# Tuning a nanobody against programmed cell death protein 5

The target is programmed cell death protein 5: MADEELEALRKQRMAELQAKHGDPSSDIAQQEAKQRESEMRNNILAQLLDQAARARLSNLALVKPEKAKAVENYLIQMGRFGQLGGKVTEQGLIEILEKVSQQTDKKTTVKFNRRKVLDSDEED

The starting nanobody, numbered sequentially along its chain: QVQLQESGGGLVQAGGSLRLSCAASGNIDSDYGVGWYRQAPGKEREFVAGIFEGLTIYADSVKGRFTISRDNAKNTVYLQMNSLKPEDTAVYYCAAHRLFSDEDYWGQGTQVTVSS

All the structures here are predictions, and every binding outcome is computed from them rather than measured.

## 1. G50→Y

Q: The binder's G50, in CDR2, only grazes target F81. What happens with tyrosine there?

A: Predicted affinity falls, and the starting design remains the running best. The candidate has no reliably modelled pose, perhaps because a large ring cannot fit beside target F81.

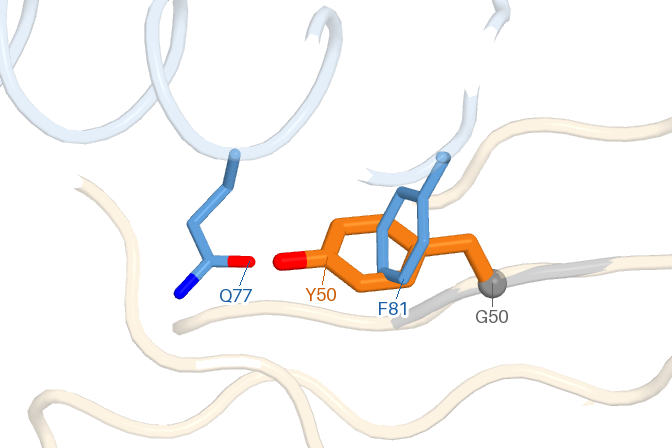
G50→Y overlaid on the earlier pose, with the old residue gray, the new one orange and target Q77 and F81 blue. Only one of the repeated predictions is pictured each time, with dashes for its possible hydrogen bonds; a bond that most other predictions lack is treated as absent in the text.

## 2. T56→N

Q: T56, in the binder's CDR2, brushes target Y74. How does asparagine compare?

A: Computed binding holds steady, so the swap is not kept. N56 only skims target Y74 and K99, leaving one small polar side chain about as uninvolved as the other.

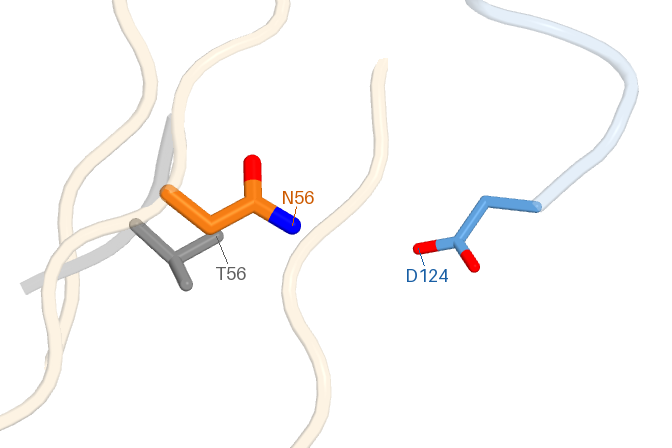
T56→N, shown with target D124.

## 3. L55→S

Q: The binder's L55, also in CDR2, rests against target Y74 and Q103. What does a small, polar serine do here?

A: Predicted affinity is about the same, and leucine stays. S55 still meets target Y74 and now hydrogen-bonds to Q103, which may offset the lost hydrophobic surface.

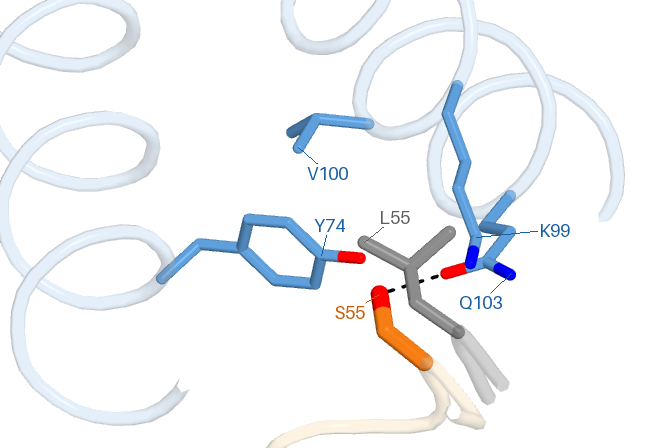
L55→S among target Y74, K99, V100 and Q103.

## 4. G33→D

Q: In CDR1, binder G33 lightly touches target Q77 and F81. What if it becomes aspartate?

A: The swap is expected to hurt and is dropped. No dependable pose emerges. A carboxylate here may crowd the target or lose contact with water without finding a partner.

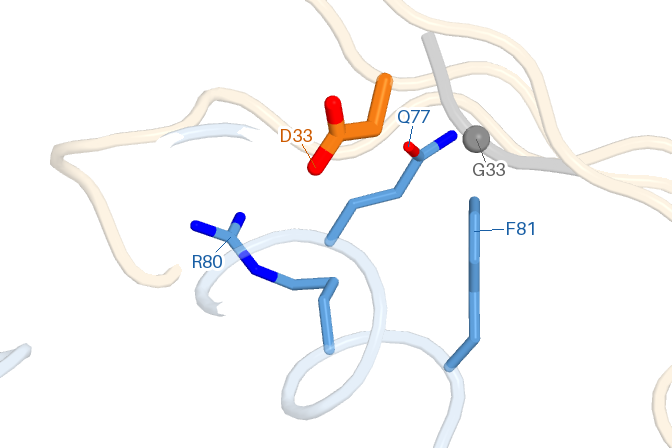
G33→D beside target Q77, R80 and F81.

## 5. L55→N/Y58→S

Q: In the binder's CDR2, L55 leans on target Y74 and Q103, while Y58 just reaches target Q83. What comes of asparagine and serine in their places?

A: There is no clear predicted change, and neither swap is kept. N55 retains both of leucine's partners, and S58 has no consistent contact. Binder Y58's ring seems to contribute little.

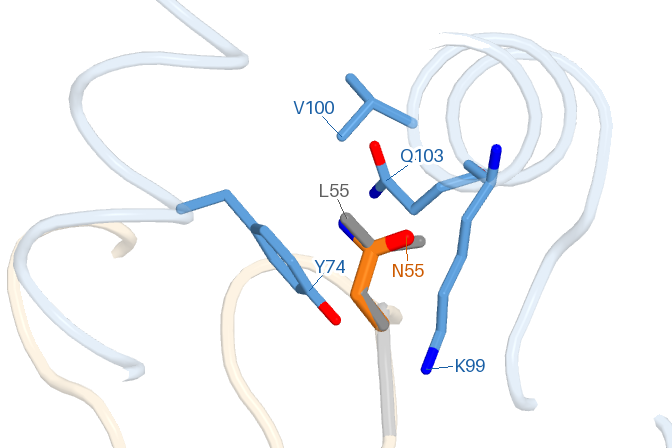
L55→N near target Y74, K99, V100 and Q103, with the old binder overlaid on the new pose.

## 6. L99→E

Q: Binder L99, in CDR3, lies against target N73, I76 and Q77. How does glutamate fare?

A: Computed binding stays level, so leucine remains. E99 trades those contacts for a salt bridge to target R41, while binder R98 loses its backbone hydrogen bond to target R80. The gain and losses may cancel.

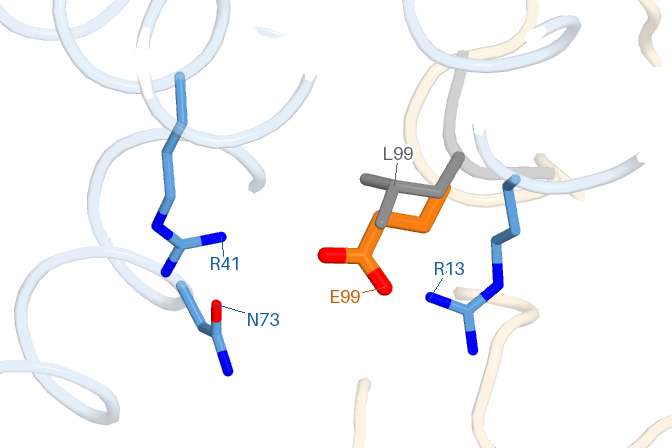
L99→E with target R13, R41 and N73, the old binder superimposed on the new pose.

## 7. R98→T

Q: The binder's R98, in CDR3, makes a backbone hydrogen bond to target R80. What changes with threonine?

A: The swap is computed to be neutral and is set aside. T98 makes the same bond, as is reasonable for an interaction that runs through the main chain.

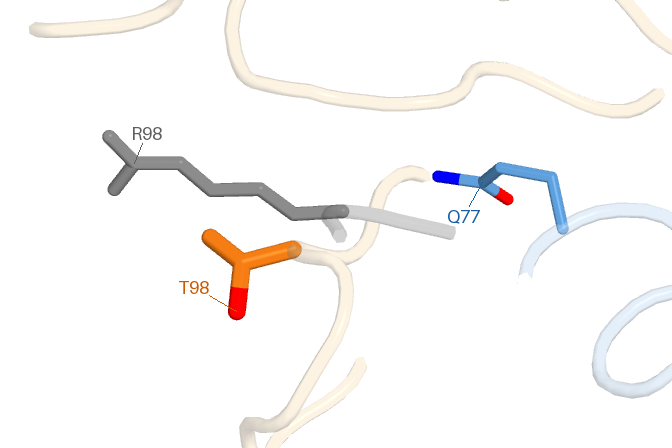
R98→T, shown with target Q77.

## 8. G35→D/D102→S

Q: Binder G35 in CDR1 grazes target F81, and binder D102 in CDR3 grazes target R80. What follows when they become aspartate and serine?

A: Predicted affinity falls sharply, and the pair is discarded. The model finds no convincing pose. Burying a charge beside target F81 is a plausible cause, though this candidate cannot separate the two swaps.

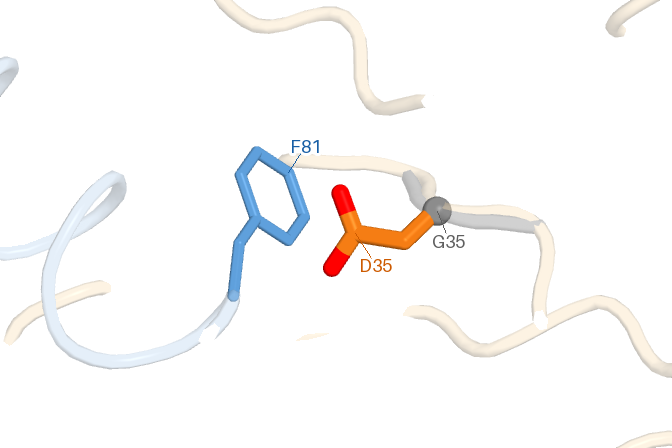
G35→D overlaid on the earlier pose beside target F81.

## 9. D104→T

Q: D104, in the binder's CDR3, forms a salt bridge with target R80. What does uncharged threonine do?

A: Computed binding hardly moves, and aspartate is retained. T104 has no lasting target contact. The bridge may be worth little overall, as is common for ion pairs exposed to water.

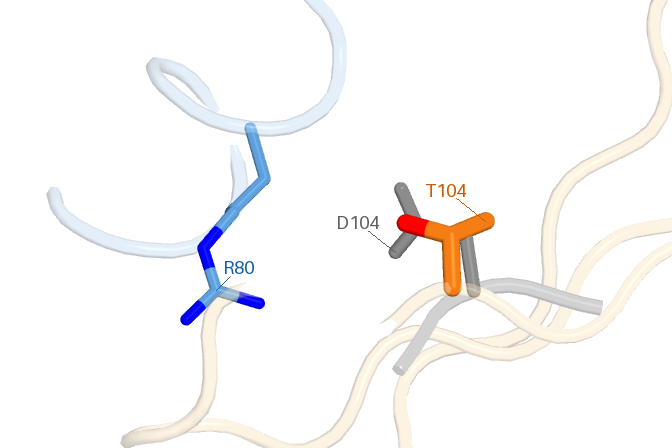
D104→T next to target R80.

## 10. R98→G/F100→Y

Q: In CDR3, binder R98 has its backbone bond to target R80, and binder F100 presses against target E37, R41 and I76. How do glycine and tyrosine compare?

A: The result is a predicted loss, so neither is kept. With no trustworthy pose, the cause is unclear: glycine could loosen the loop, or tyrosine's hydroxyl could fit poorly.

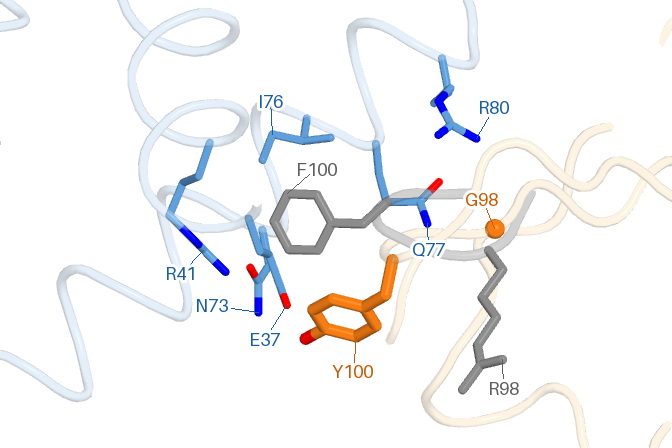
R98→G/F100→Y overlaid on the earlier pose, with target E37, R41, I76 and R80 among the residues drawn.

## 11. G33→R

Q: Binder G33 skims target Q77 and F81 from CDR1. What about a long, positively charged arginine?

A: Computed binding goes down steeply, and glycine stays. Again no reliable pose appears. Since both charges are computed to be unfavorable here, the likelier problem is limited room or a backbone shape that needs glycine.

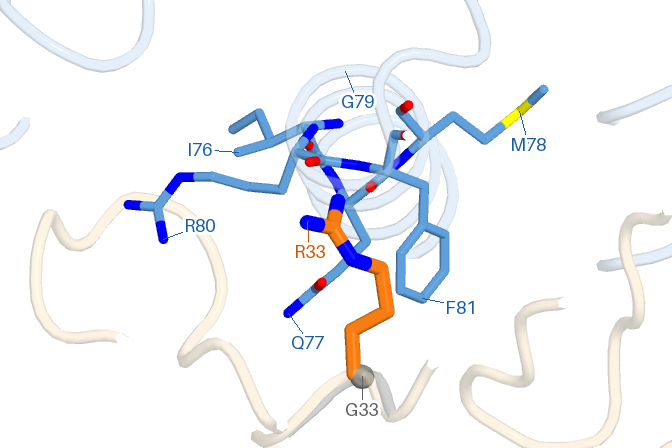
G33→R placed on the earlier pose, against target residues I76 through F81.

## 12. S101→G

Q: The binder's S101, in CDR3, forms a backbone hydrogen bond with target R80. What happens when glycine removes its side chain?

A: Predicted affinity rises, making this candidate the running best. G101 keeps the same bond, so the contacts do not explain the gain. Glycine may let the loop turn with less strain.

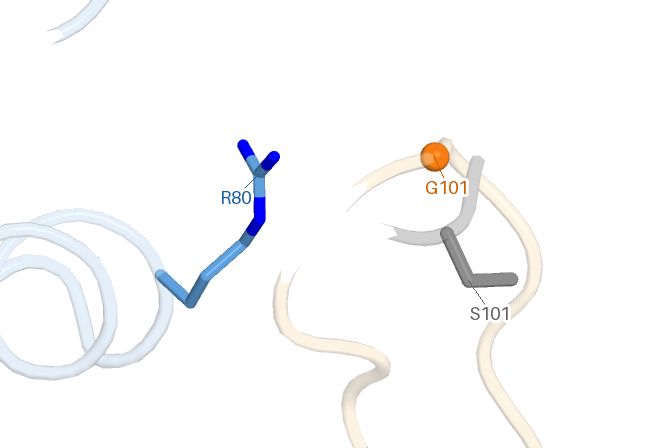
S101→G beside target R80.

## 13. F100→L

Q: In the running best, F100 of CDR3 sits against target M40, R41, I44 and I76. How does the smaller leucine do?

A: The swap is computed to be favorable and joins G101 in the running best. L100 contacts target E37 and R41, giving up the ring's hydrophobic partners. That does not obviously explain a gain, but a smaller side chain might let the loop settle more comfortably.

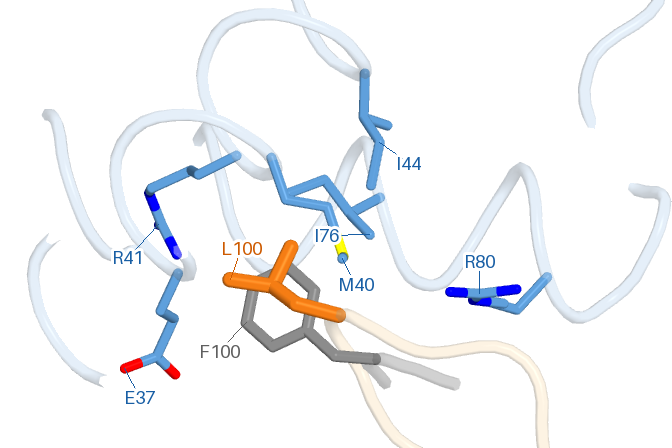
F100→L among target E37, M40, R41, I44, I76 and R80.

## 14. G54→I

Q: Binder G54, in CDR2, has only a glancing contact with target Q103. What does a branched isoleucine change?

A: Predicted affinity is essentially unchanged, so the running best stands. I54 reaches target K107, but binder L55 loses touch with target V100, possibly an even trade.

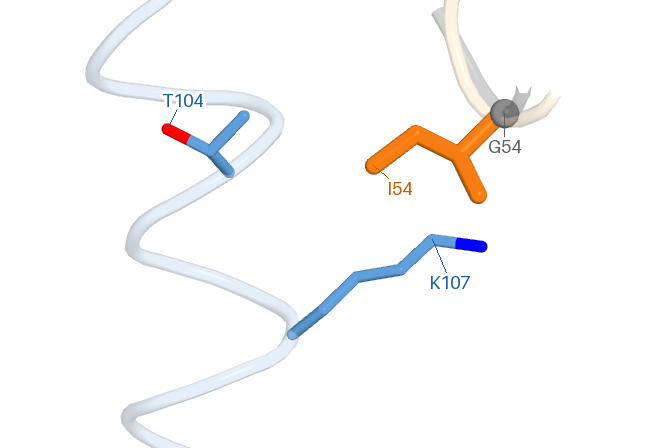
G54→I with target T104 and K107.

## 15. D102→S

Q: D102, in the binder's CDR3, now has no regular target partner. What does serine do by itself?

A: Computed binding is flat, and the swap is left out. S102 is equally disengaged. This points to G35→D as the trouble in candidate 8, although the surrounding loop has since changed.

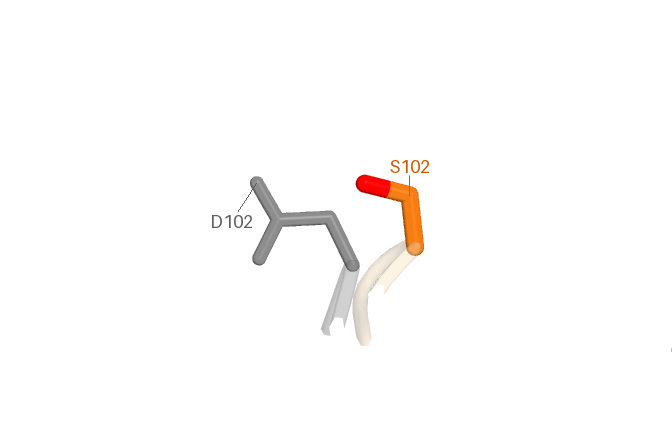
D102→S, with no target residue near enough to draw.

## 16. V34→Y/G54→I

Q: Binder V34 in CDR1 brushes target F81, and binder G54 in CDR2 brushes target Q103. What happens with tyrosine and isoleucine together?

A: This is a predicted gain, and both swaps enter the running best. Y34 still only grazes target F81, while I54 lies against target T104 and K107. Binder I57 and H97 gain packing against target Q77, and H97 forms a new hydrogen bond to it.

Because G54→I alone makes no predicted difference, Y34 seems to matter, either independently or in partnership with I54. It may act indirectly by repositioning neighboring loops.

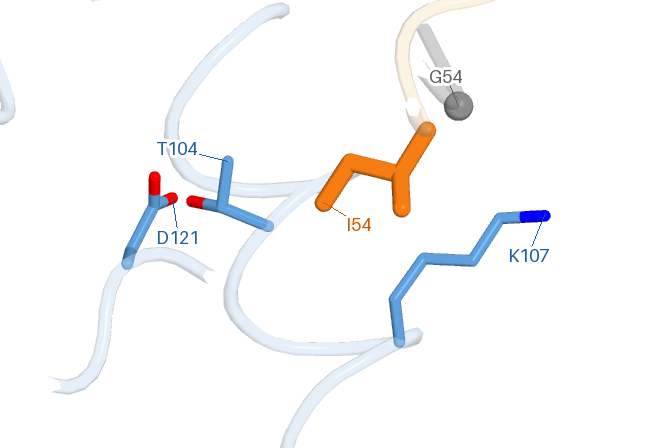
G54→I in the double swap, with target T104, K107 and D121.

## 17. L100→F/G101→P

Q: In CDR3, binder L100 touches target E37 and R41, and binder G101 makes a backbone bond to target R80. What if phenylalanine returns, followed by proline?

A: The predicted loss is large, and both swaps are rejected. F100 adds target M40, I44 and I76, and binder D102 gains a salt bridge to target R80. However, P101 loses the backbone bond. Target Q77 also loses its contact with binder I57 and its hydrogen bond with H97, while binder L55 leaves target A70.

Proline is rigid and has no backbone NH, so it may distort the loop. Phenylalanine could share the blame, given candidate 13.

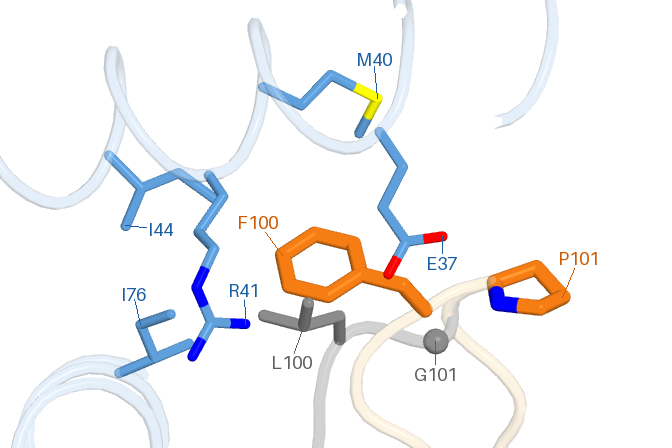
L100→F/G101→P near target E37, M40, R41, I44 and I76, with the old binder overlaid on the new pose.

## 18. I54→R/L99→S

Q: Binder I54 in CDR2 rests on target T104 and K107, and binder L99 in CDR3 covers target N73, I76 and Q77. How do arginine and serine fare?

A: Computed binding goes far down, leaving the running best in place. R54 merely skims target Q103. S99 hydrogen-bonds to target Q77, but binder H97 loses both its bond and its packing there. Lost hydrophobic contact or repulsion from target K107 could contribute, and neither swap is isolated.

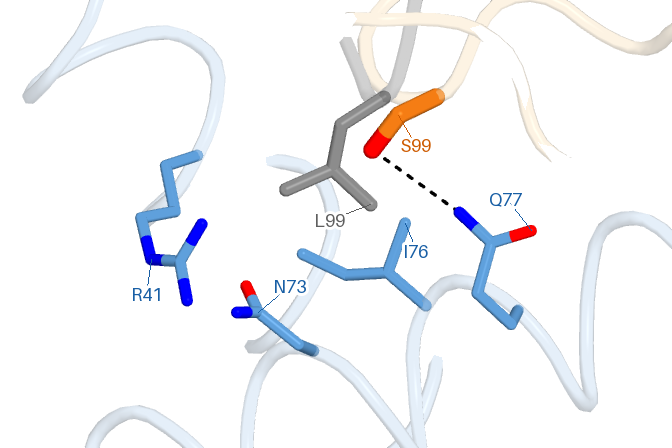
L99→S with target R41, N73, I76 and Q77.

## 19. F52→W

Q: The binder's F52, in CDR2, lies across target N73 and Q77. What does the larger tryptophan do?

A: Predicted affinity falls, so phenylalanine stays. W52 keeps both partners and adds a backbone hydrogen bond to target Q77. Binder L55 shifts from target A70 to N73, and binder L99 reaches target R80, but binder H97 loses its bond and packing with target Q77. The bigger ring may displace a better arrangement.

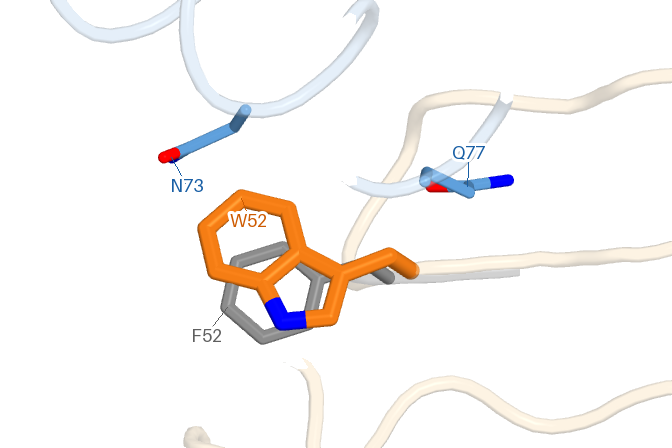
F52→W against target N73 and Q77.

## What the predictions favor

The best design overall is candidate 16, which carries V34→Y/G54→I/F100→L/S101→G. Its predicted binding is far better than the starting nanobody's, and its interface is modelled with moderate confidence.

Its sequence: QVQLQESGGGLVQAGGSLRLSCAASGNIDSDYGYGWYRQAPGKEREFVAGIFEILTIYADSVKGRFTISRDNAKNTVYLQMNSLKPEDTAVYYCAAHRLLGDEDYWGQGTQVTVSS

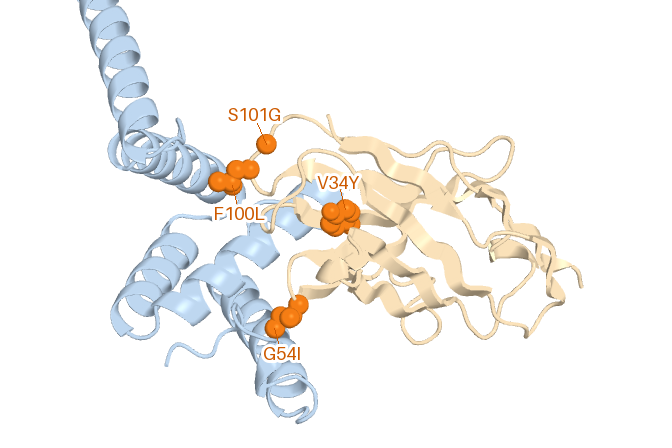
The final complex, with the target pale blue, the binder pale orange and side chains changed from the start as orange spheres.

The predictions favor a binder that covers the target helix from N73 to F81 with aromatic and aliphatic side chains: Y37 and F47 from the framework, F52 and I57 from CDR2, and H97 and L99 from CDR3. The hydrogen bond from binder H97 to target Q77 looks worth protecting, since every candidate that loses it is computed to bind worse. Target R80 is held by backbone bonds from binder R98 and G101, while its salt bridge to binder D104 appears dispensable.

In the binder's CDR3, the predictions prefer leucine to phenylalanine at 100, and glycine at 101. They also favor Y34 combined with I54, while positions 55, 56, 98 and 102 tolerate the small polar residues tried.

They argue for keeping glycine at binder positions 33, 50 and probably 35, and against tryptophan at 52 or the pairs R98→G/F100→Y, L100→F/G101→P and I54→R/L99→S. In these models, preserving the fit around target Q77 and F81 seems to count for more than adding contacts.